# Nanobody substitutions against Cas2

The target is the CRISPR-associated endoribonuclease Cas2 from Actinomycetota.

Target sequence: MARRRYLLAYDIRDERRLRAVANCVEGYGHRMQYSVFICDLSPAELVFLRTDIDQLICHSEDSIMLIDLGSSDNPSGIVFLGRHQRLPDRGATII

Starting nanobody, numbered sequentially along the chain: EVQLVESGGGLVQAGGSLRLSCVASGIIDPDGRMAWYRQPPGNERDWVATIFEEYARYADSVKGRFTVSRDNAKNTLYLQMNSLEPEDTATYYCWDVSNNIWGQGTLVTVSS

Predicted starting complex, target first:
């Protein structure tokens, strides 16, 4: 299955859960900011990631945002200002 | 169906080197995502390194000292660990992320 690029962002309200979530997502993706990752995932990997995160978070306190950015080889309007990480497959536009 | 078996752990002095192997017993995606994690005694399992296609990423604590690689002909993932420190003492696990399969772990002990 072709991989799609996702932006994963989270707001975890507990330090232990925050570390656990970050540590989990490091296996699936590339950290862009403290709580923001780019993850290039197959459909199966997306299911695994969502299942893992679901088991780690407190659903009443924590929030996860997962945004489908399209095909992993289709550059789209990601703009970086200031210090940033290099995207895994391509560079980004810097302003 | 795929099983992962880690090996190559042991006791080593600080400054020494070890190479860990993770052998898969079945068909794995040669371009799939695989990772190494480690669990220090009494602590949670921490990310160490990921290999995906031809790219590798490392935790800051091991960058420049550890190298992940794979030999797809042998269905084997490697972790070369150089300049080992006592803080590297842990059980090391390999993970086939694409198939969500973990190995059983191999113990590395680094003495000062």
């Amino acid at each position: 299955m072709a991989r799609r690029r996702y932006l994963l962002a989270y707001d975890i309200r507990d330090e232990r859960r925050l570390r656990a979530v970050a540590n989990c997502v490091e296996g699936y993706g590339h950290r862009m900011q403290y709580s923001v990752f780019i993850c290039d995932l197959s459909p199966a990997e997306l299911v695994f990631l969502r299942t893992d995160i679901d088991q780690l978070i407190c659903h009443s306190e924590d929030s996860i945002m997962l945004i489908d950015l399209g095909s992993s080889d289709n550059p789209s309007g990601i703009v970086f200002l200031g210090r940033h990480q290099r995207l895994p497959d391509r560079g980004a536009t810097i302003i | 169906e795929v099983q992962l078996v880690e090996s190559g752990g042991g006791l080593v002095q600080a400054g020494g080197s070890l190479r860990l192997s993770c052998v898969a017993s079945g068909i794995i995606d040669p371009d799939g995502r695989m990772a190494w994690y480690r669990q220090p005694p009494g602590n949670e399992r921490d990310w160490v390194a990921t290999i995906f296609e031809e790219y590798a990423r490392y935790a800051d604590s091991v960058k420049g000292r550890f190298t992940v690689s794979r030999d797809n002909a042998k269905n084997t993932l490697y972790l070369q660990m150089n300049s080992l420190e006592p803080e590297d003492t842990a059980t090391y696990y390999c993970w086939d992320v694409s198939n969500n399969i973990w190995g059983q772990g191999t113990l590395v002990t680094v003495s000062s």

All structures and outcomes here are computed predictions, and none rests on a binding measurement.

## Trial 1: F52R

Q: What does F52R, in the binder's CDR2, do to the starting design?

A: It is predicted to be helpful. Like Phe52, Arg52 lies against target Arg3, although their like charges make this an unobvious gain. The benefit may come from elsewhere: binder Asp31 now forms a salt bridge with Arg3, and binder Thr50 hydrogen-bonds to the backbone of target Glu26. This becomes the working design.

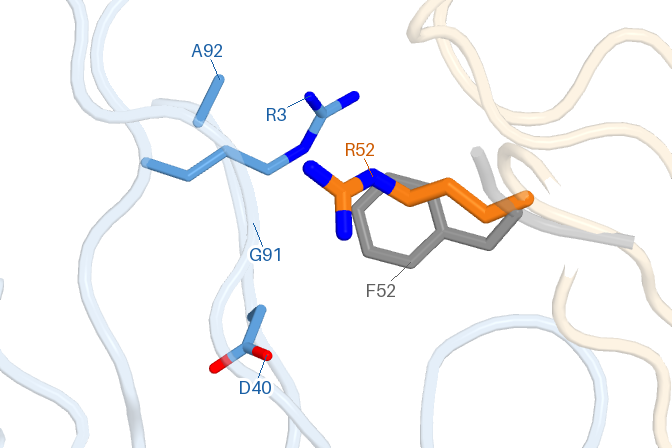
F52R beside target Arg3 and Asp40, with the old side chain gray, the new one orange and target residues blue. Only one of the repeated predictions is pictured each time, with dashes for its possible hydrogen bonds; the description keeps to bonds found in a majority of the models.

## Trial 2: N100R

Q: How does N100R, in CDR3, compare with the working design?

A: The calculation is indifferent. Arg100 keeps Asn100's contact with helical target Phe48 and adds a salt bridge to target Asp52, while binder Asp29 replaces Asp31 as the partner of target Arg3. The contacts do not explain why the added bridge brings no gain. Asn100 stays.

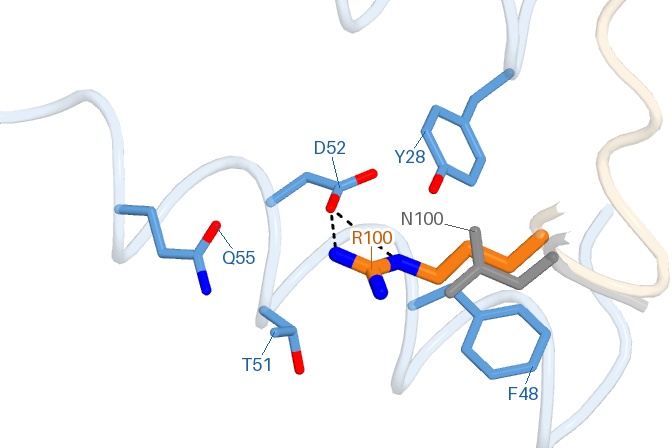
N100R with target Phe48 and Asp52.

## Trial 3: N100D

Q: What about N100D at the same position?

A: It is expected to hurt badly, and no reliable complex emerges. Asn100 rests on target Phe48, and a negative charge here would plausibly be repelled by nearby target Asp52. It is rejected.

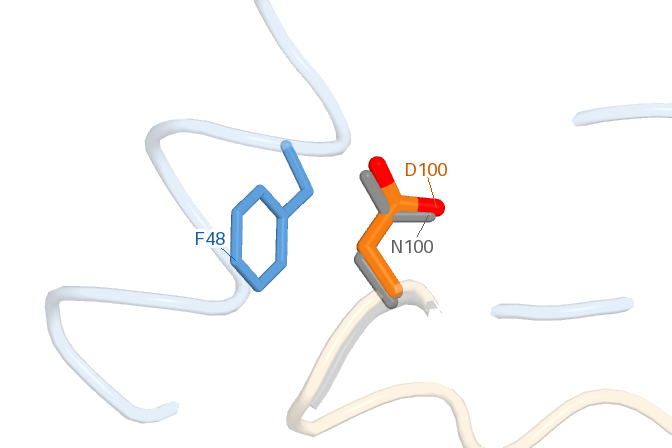
N100D laid onto the earlier design's pose, beside target Phe48.

## Trial 4: E53P, V97G, N100R

Q: What happens when E53P in CDR2 joins V97G and N100R in CDR3?

A: The calculation favors the combination. Glu53 only grazed the target, and Pro53 makes no lasting contact. Gly97 largely gives up Val97's packing on target Tyr28, while Arg100 lies along target Phe48 and pairs with Asp52. N100R alone was neutral, so the other substitutions probably matter, but neither can be credited individually. All three enter the working design.

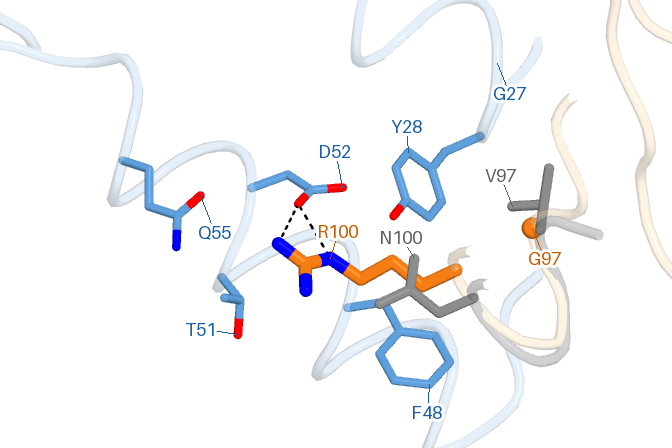
N100R and V97G near target Tyr28, Phe48 and Asp52.

## Trial 5: D31N, G32L, R52P

Q: How do D31N and G32L in CDR1 fare together with R52P?

A: The set is predicted to be very harmful. Binder residue 31 moves from target Ala92 to Ile94, and Leu32, like Gly32, only brushes target Arg3. Pro52 loses Arg52's salt bridge to target Asp40, and binder Asp29 loses its bridge to Arg3. These losses may be responsible, though no substitution is isolated. None is kept.

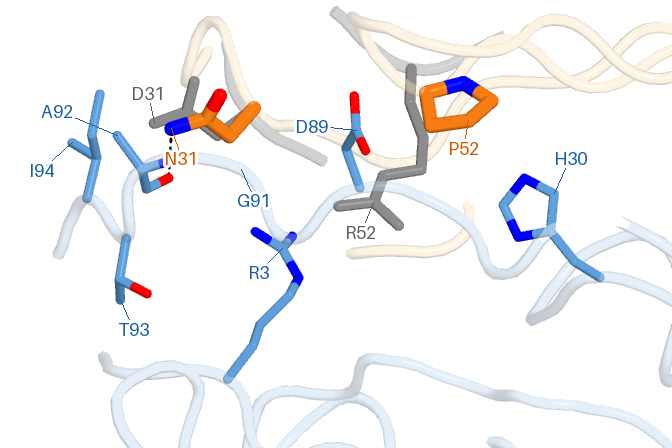
D31N and R52P with target Arg3, Ala92 and Ile94.

## Trial 6: Y55R

Q: What is the effect of Y55R in CDR2?

A: It is predicted to be harmless, without any gain. Tyr55 rests on target loop residue Pro88, whereas Arg55 only skims that loop and His30. The ring's packing seems dispensable at this stage. Tyr55 remains.

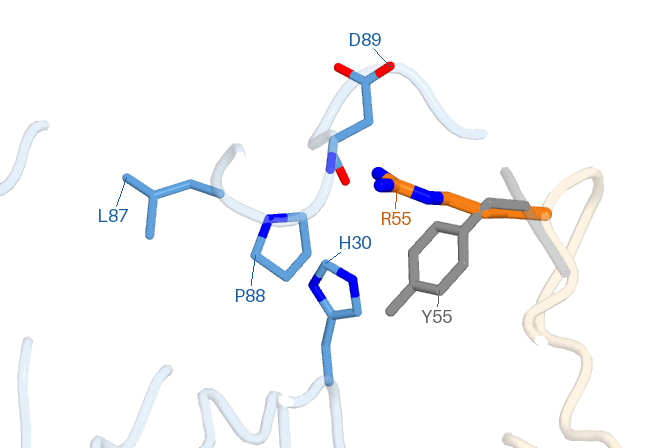
Y55R near target His30 and Pro88.

## Trial 7: R33M

Q: How does the design respond to R33M in CDR1?

A: This substitution is expected to help. Arg33 hydrogen-bonded to the backbone of target Tyr28 and lay against Tyr28 and Gly29. Met33 contacts Tyr28 and Glu45, and binder Arg52 trades its salt bridge with target Asp40 for a bond to that residue's backbone. A flexible, uncharged side chain may be easier to bury here. Met33 is carried forward.

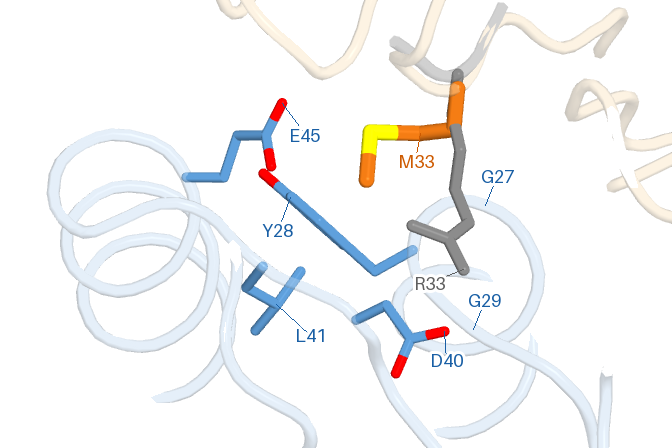
R33M among target Tyr28, Gly29 and Glu45.

## Trial 8: A35Y

Q: What follows from A35Y, at the end of CDR1?

A: The calculation strongly disfavors it and finds no dependable binding arrangement. Ala35 sits just within reach of target Gly27, so there is probably no room for a tyrosine ring against that helix. Ala35 stays.

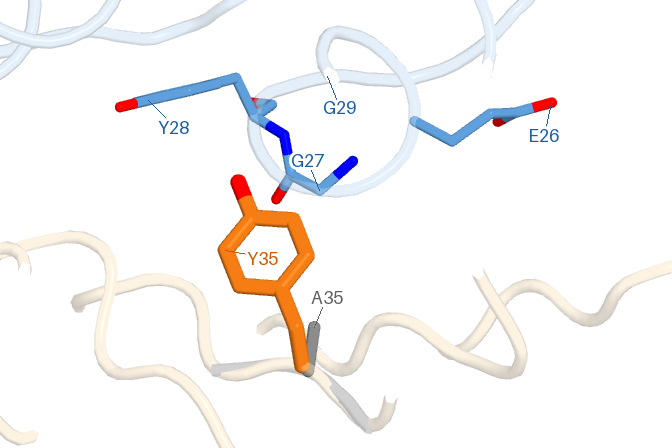
A35Y laid onto the earlier design's pose, near target Gly27 and Tyr28.

## Trial 9: W95F

Q: What does exchanging aromatic rings with W95F, in CDR3, do?

A: It is expected to hurt considerably. Trp95 covers target Gly27 and Tyr28, but Phe95 reaches only Tyr28. Binder Tyr37 gains contact with Gly27 as binder Thr50 loses it. Glycine leaves the helix surface exposed, and the broader tryptophan ring probably fills that space better. Trp95 is retained.

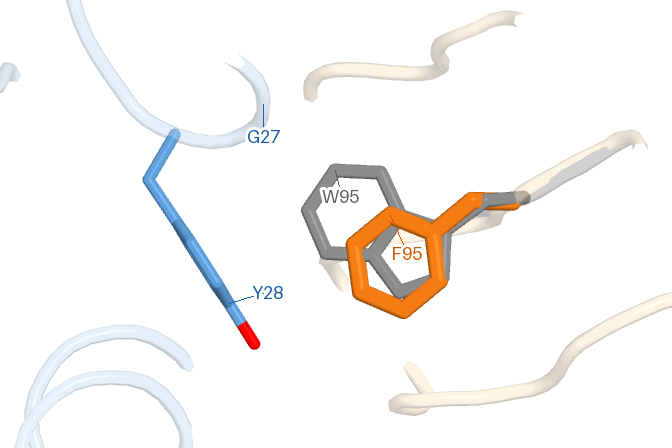
W95F against target Gly27 and Tyr28.

## Trial 10: R100W

Q: How does R100W compare?

A: It is predicted to be severely harmful, leaving the binder without a credible placement. Tryptophan cannot reproduce Arg100's salt bridge to target Asp52. Since uncharged Asn100 was tolerated earlier, bulk beside target Phe48 may be the greater problem. Arg100 stays.

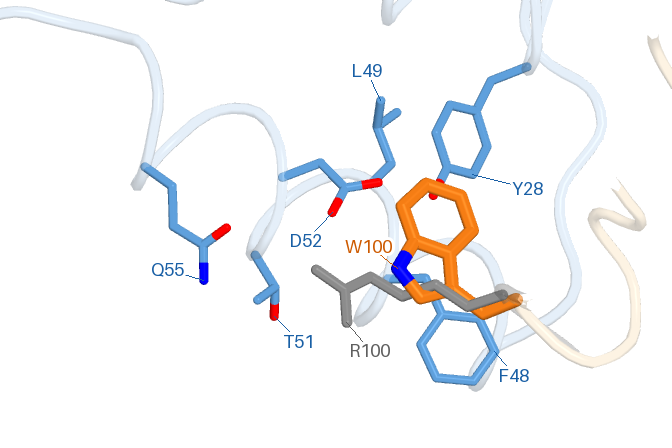
R100W laid onto the earlier design's pose, near target Phe48 and Asp52.

## Trial 11: D31R

Q: What comes of reversing a CDR1 charge with D31R?

A: It is expected neither to help nor to hurt. Asp31 now only grazes target Arg3 and Arg90, so little is lost. Arg31 brings a like charge near Arg3, perhaps tolerated because the position is peripheral. The working design keeps Asp31.

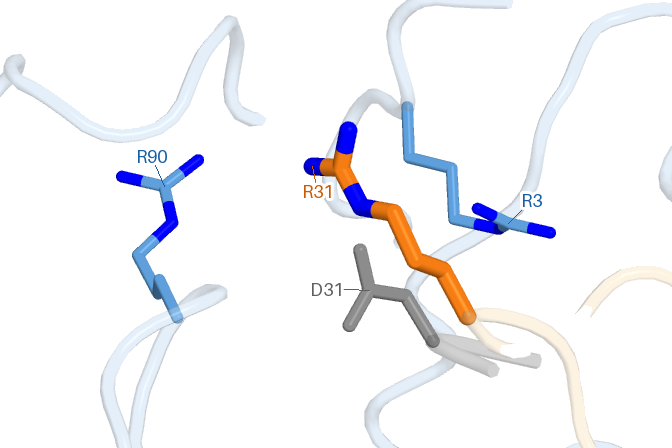
D31R near target Arg3 and Arg90.

## Trial 12: R52F, Y55R, R100N

Q: What happens when R52F and R100N restore starting residues alongside Y55R?

A: The combination is heavily disfavored by the calculation, and the binder shifts position. Phe52 meets target Arg3 but loses the bond to target Asp40's backbone. Arg55 leaves target His30 and Pro88 to pair with Asp40, close to positive Arg5. Asn100 reduces the salt bridge with target Asp52 to a hydrogen bond. Trial 1 makes R52F a suspect, but blame cannot be assigned. All three are dropped.

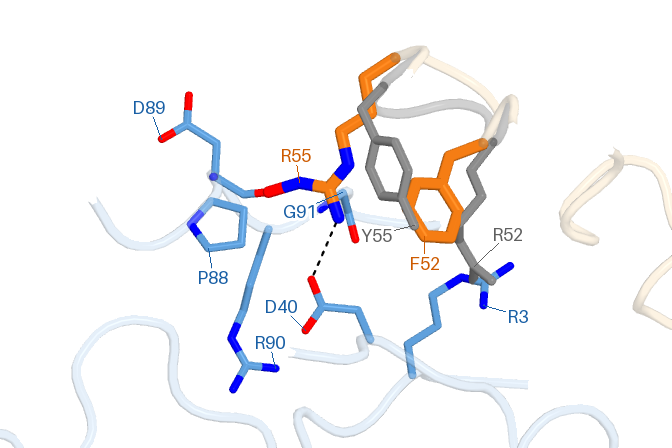
Y55R and R52F, with the old binder laid onto the new pose, near target Arg3, Asp40 and Pro88.

## Trial 13: N99Q

Q: What does lengthening a CDR3 amide with N99Q do?

A: The prediction is essentially unchanged. Both Asn99 and Gln99 make only glancing contact with target Phe48, suggesting that this side chain contributes little. Asn99 remains.

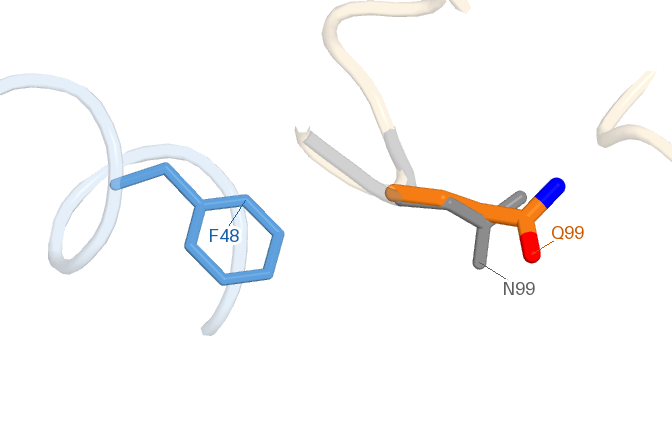
N99Q beside target Phe48.

## Trial 14: R100K

Q: How does R100K fare?

A: This exchange is predicted to be harmless. Lys100 preserves both the contact with target Phe48 and the salt bridge to target Asp52, so either long, positive side chain seems to serve. With no gain, Arg100 stays.

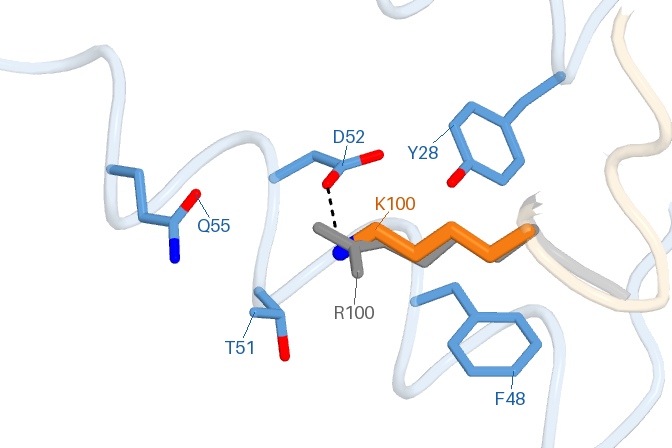
R100K with target Phe48 and Asp52.

## Trial 15: R52H, W95D, R100H

Q: What is the combined effect of R52H, W95D and R100H?

A: Together they are expected to hurt greatly, and no trustworthy complex is modelled. Short, mostly neutral histidines replace the arginines that reached target Asp40 and Asp52, and aspartate replaces the ring over target Gly27 and Tyr28. Trial 9 suggests that losing Trp95 could suffice, but the effects are not separated. None is adopted.

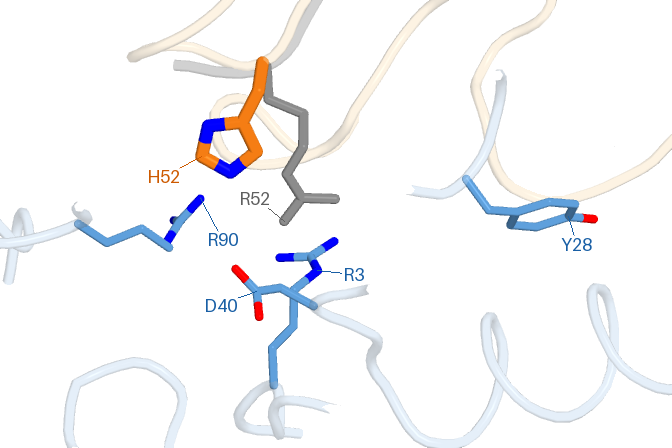
R52H laid onto the earlier design's pose, near target Arg3, Asp40 and Arg90.

## Trial 16: E54Y

Q: What does E54Y do in CDR2?

A: The calculation favors it. Glu54 touched target Arg90 but held a negative charge near target Asp40. Tyr54 hydrogen-bonds to Asp40 and spreads across the target loop at Pro88, Asp89, Arg90 and Ala92. Relieved repulsion and broader packing probably outweigh binder Met33's lost contact with target Tyr28. Tyr54 joins the working design.

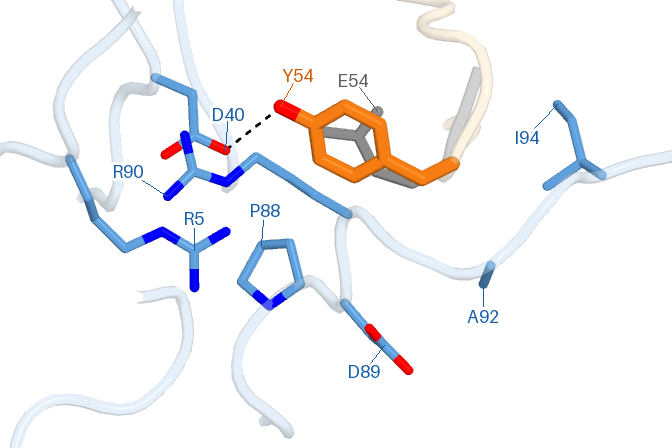
E54Y with target Asp40, Pro88, Asp89, Arg90 and Ala92.

## The resulting design

The best design carries R33M, F52R, E53P, E54Y, V97G and N100R. The calculation favors it by a wide margin over the start and models its interface with confidence.

Final sequence: EVQLVESGGGLVQAGGSLRLSCVASGIIDPDGMMAWYRQPPGNERDWVATIRPYYARYADSVKGRFTVSRDNAKNTLYLQMNSLEPEDTATYYCWDGSNRIWGQGTLVTVSS

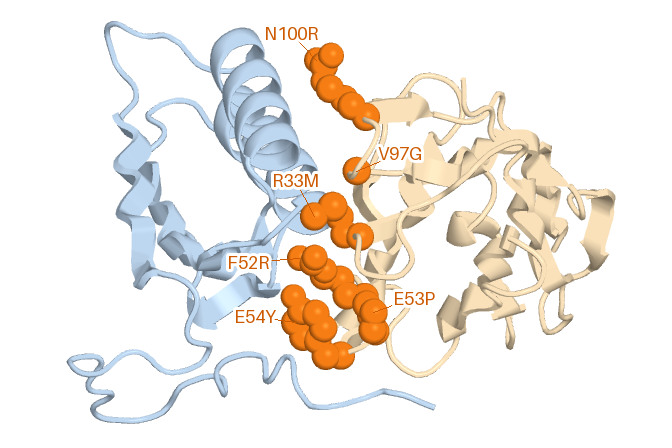
The whole final complex, with the target pale blue, the binder pale orange and side chains that differ from the start as orange spheres.

## What this target wants from a binder

Over target Gly27 and Tyr28, the predictions favor the broad ring of binder Trp95, with small Ala35 nearby and methionine rather than arginine at 33. Around target Asp40 and the loop from Pro88 to Ile94, they favor binder Arg52 and Tyr54, a ring that can also donate a hydrogen bond. Beside target Phe48 and Asp52, arginine and lysine serve equally at binder position 100. Pro53 and Gly97 are supported only in combination with Arg100.

Other modelled contacts persist but were never tested by substitution. Binder Glu44, Asp46 and Arg57 pair with target Arg16, Arg19 and Glu26, respectively, while framework Tyr37 and Trp47 hold the helix around target Asn23. Binder positions 31, 55 and 99 tolerate the single changes tried.

The predictions argue against a bulky ring at binder position 35, a smaller ring at 95, aspartate or tryptophan at 100, and an acidic side chain at 54 facing target Asp40.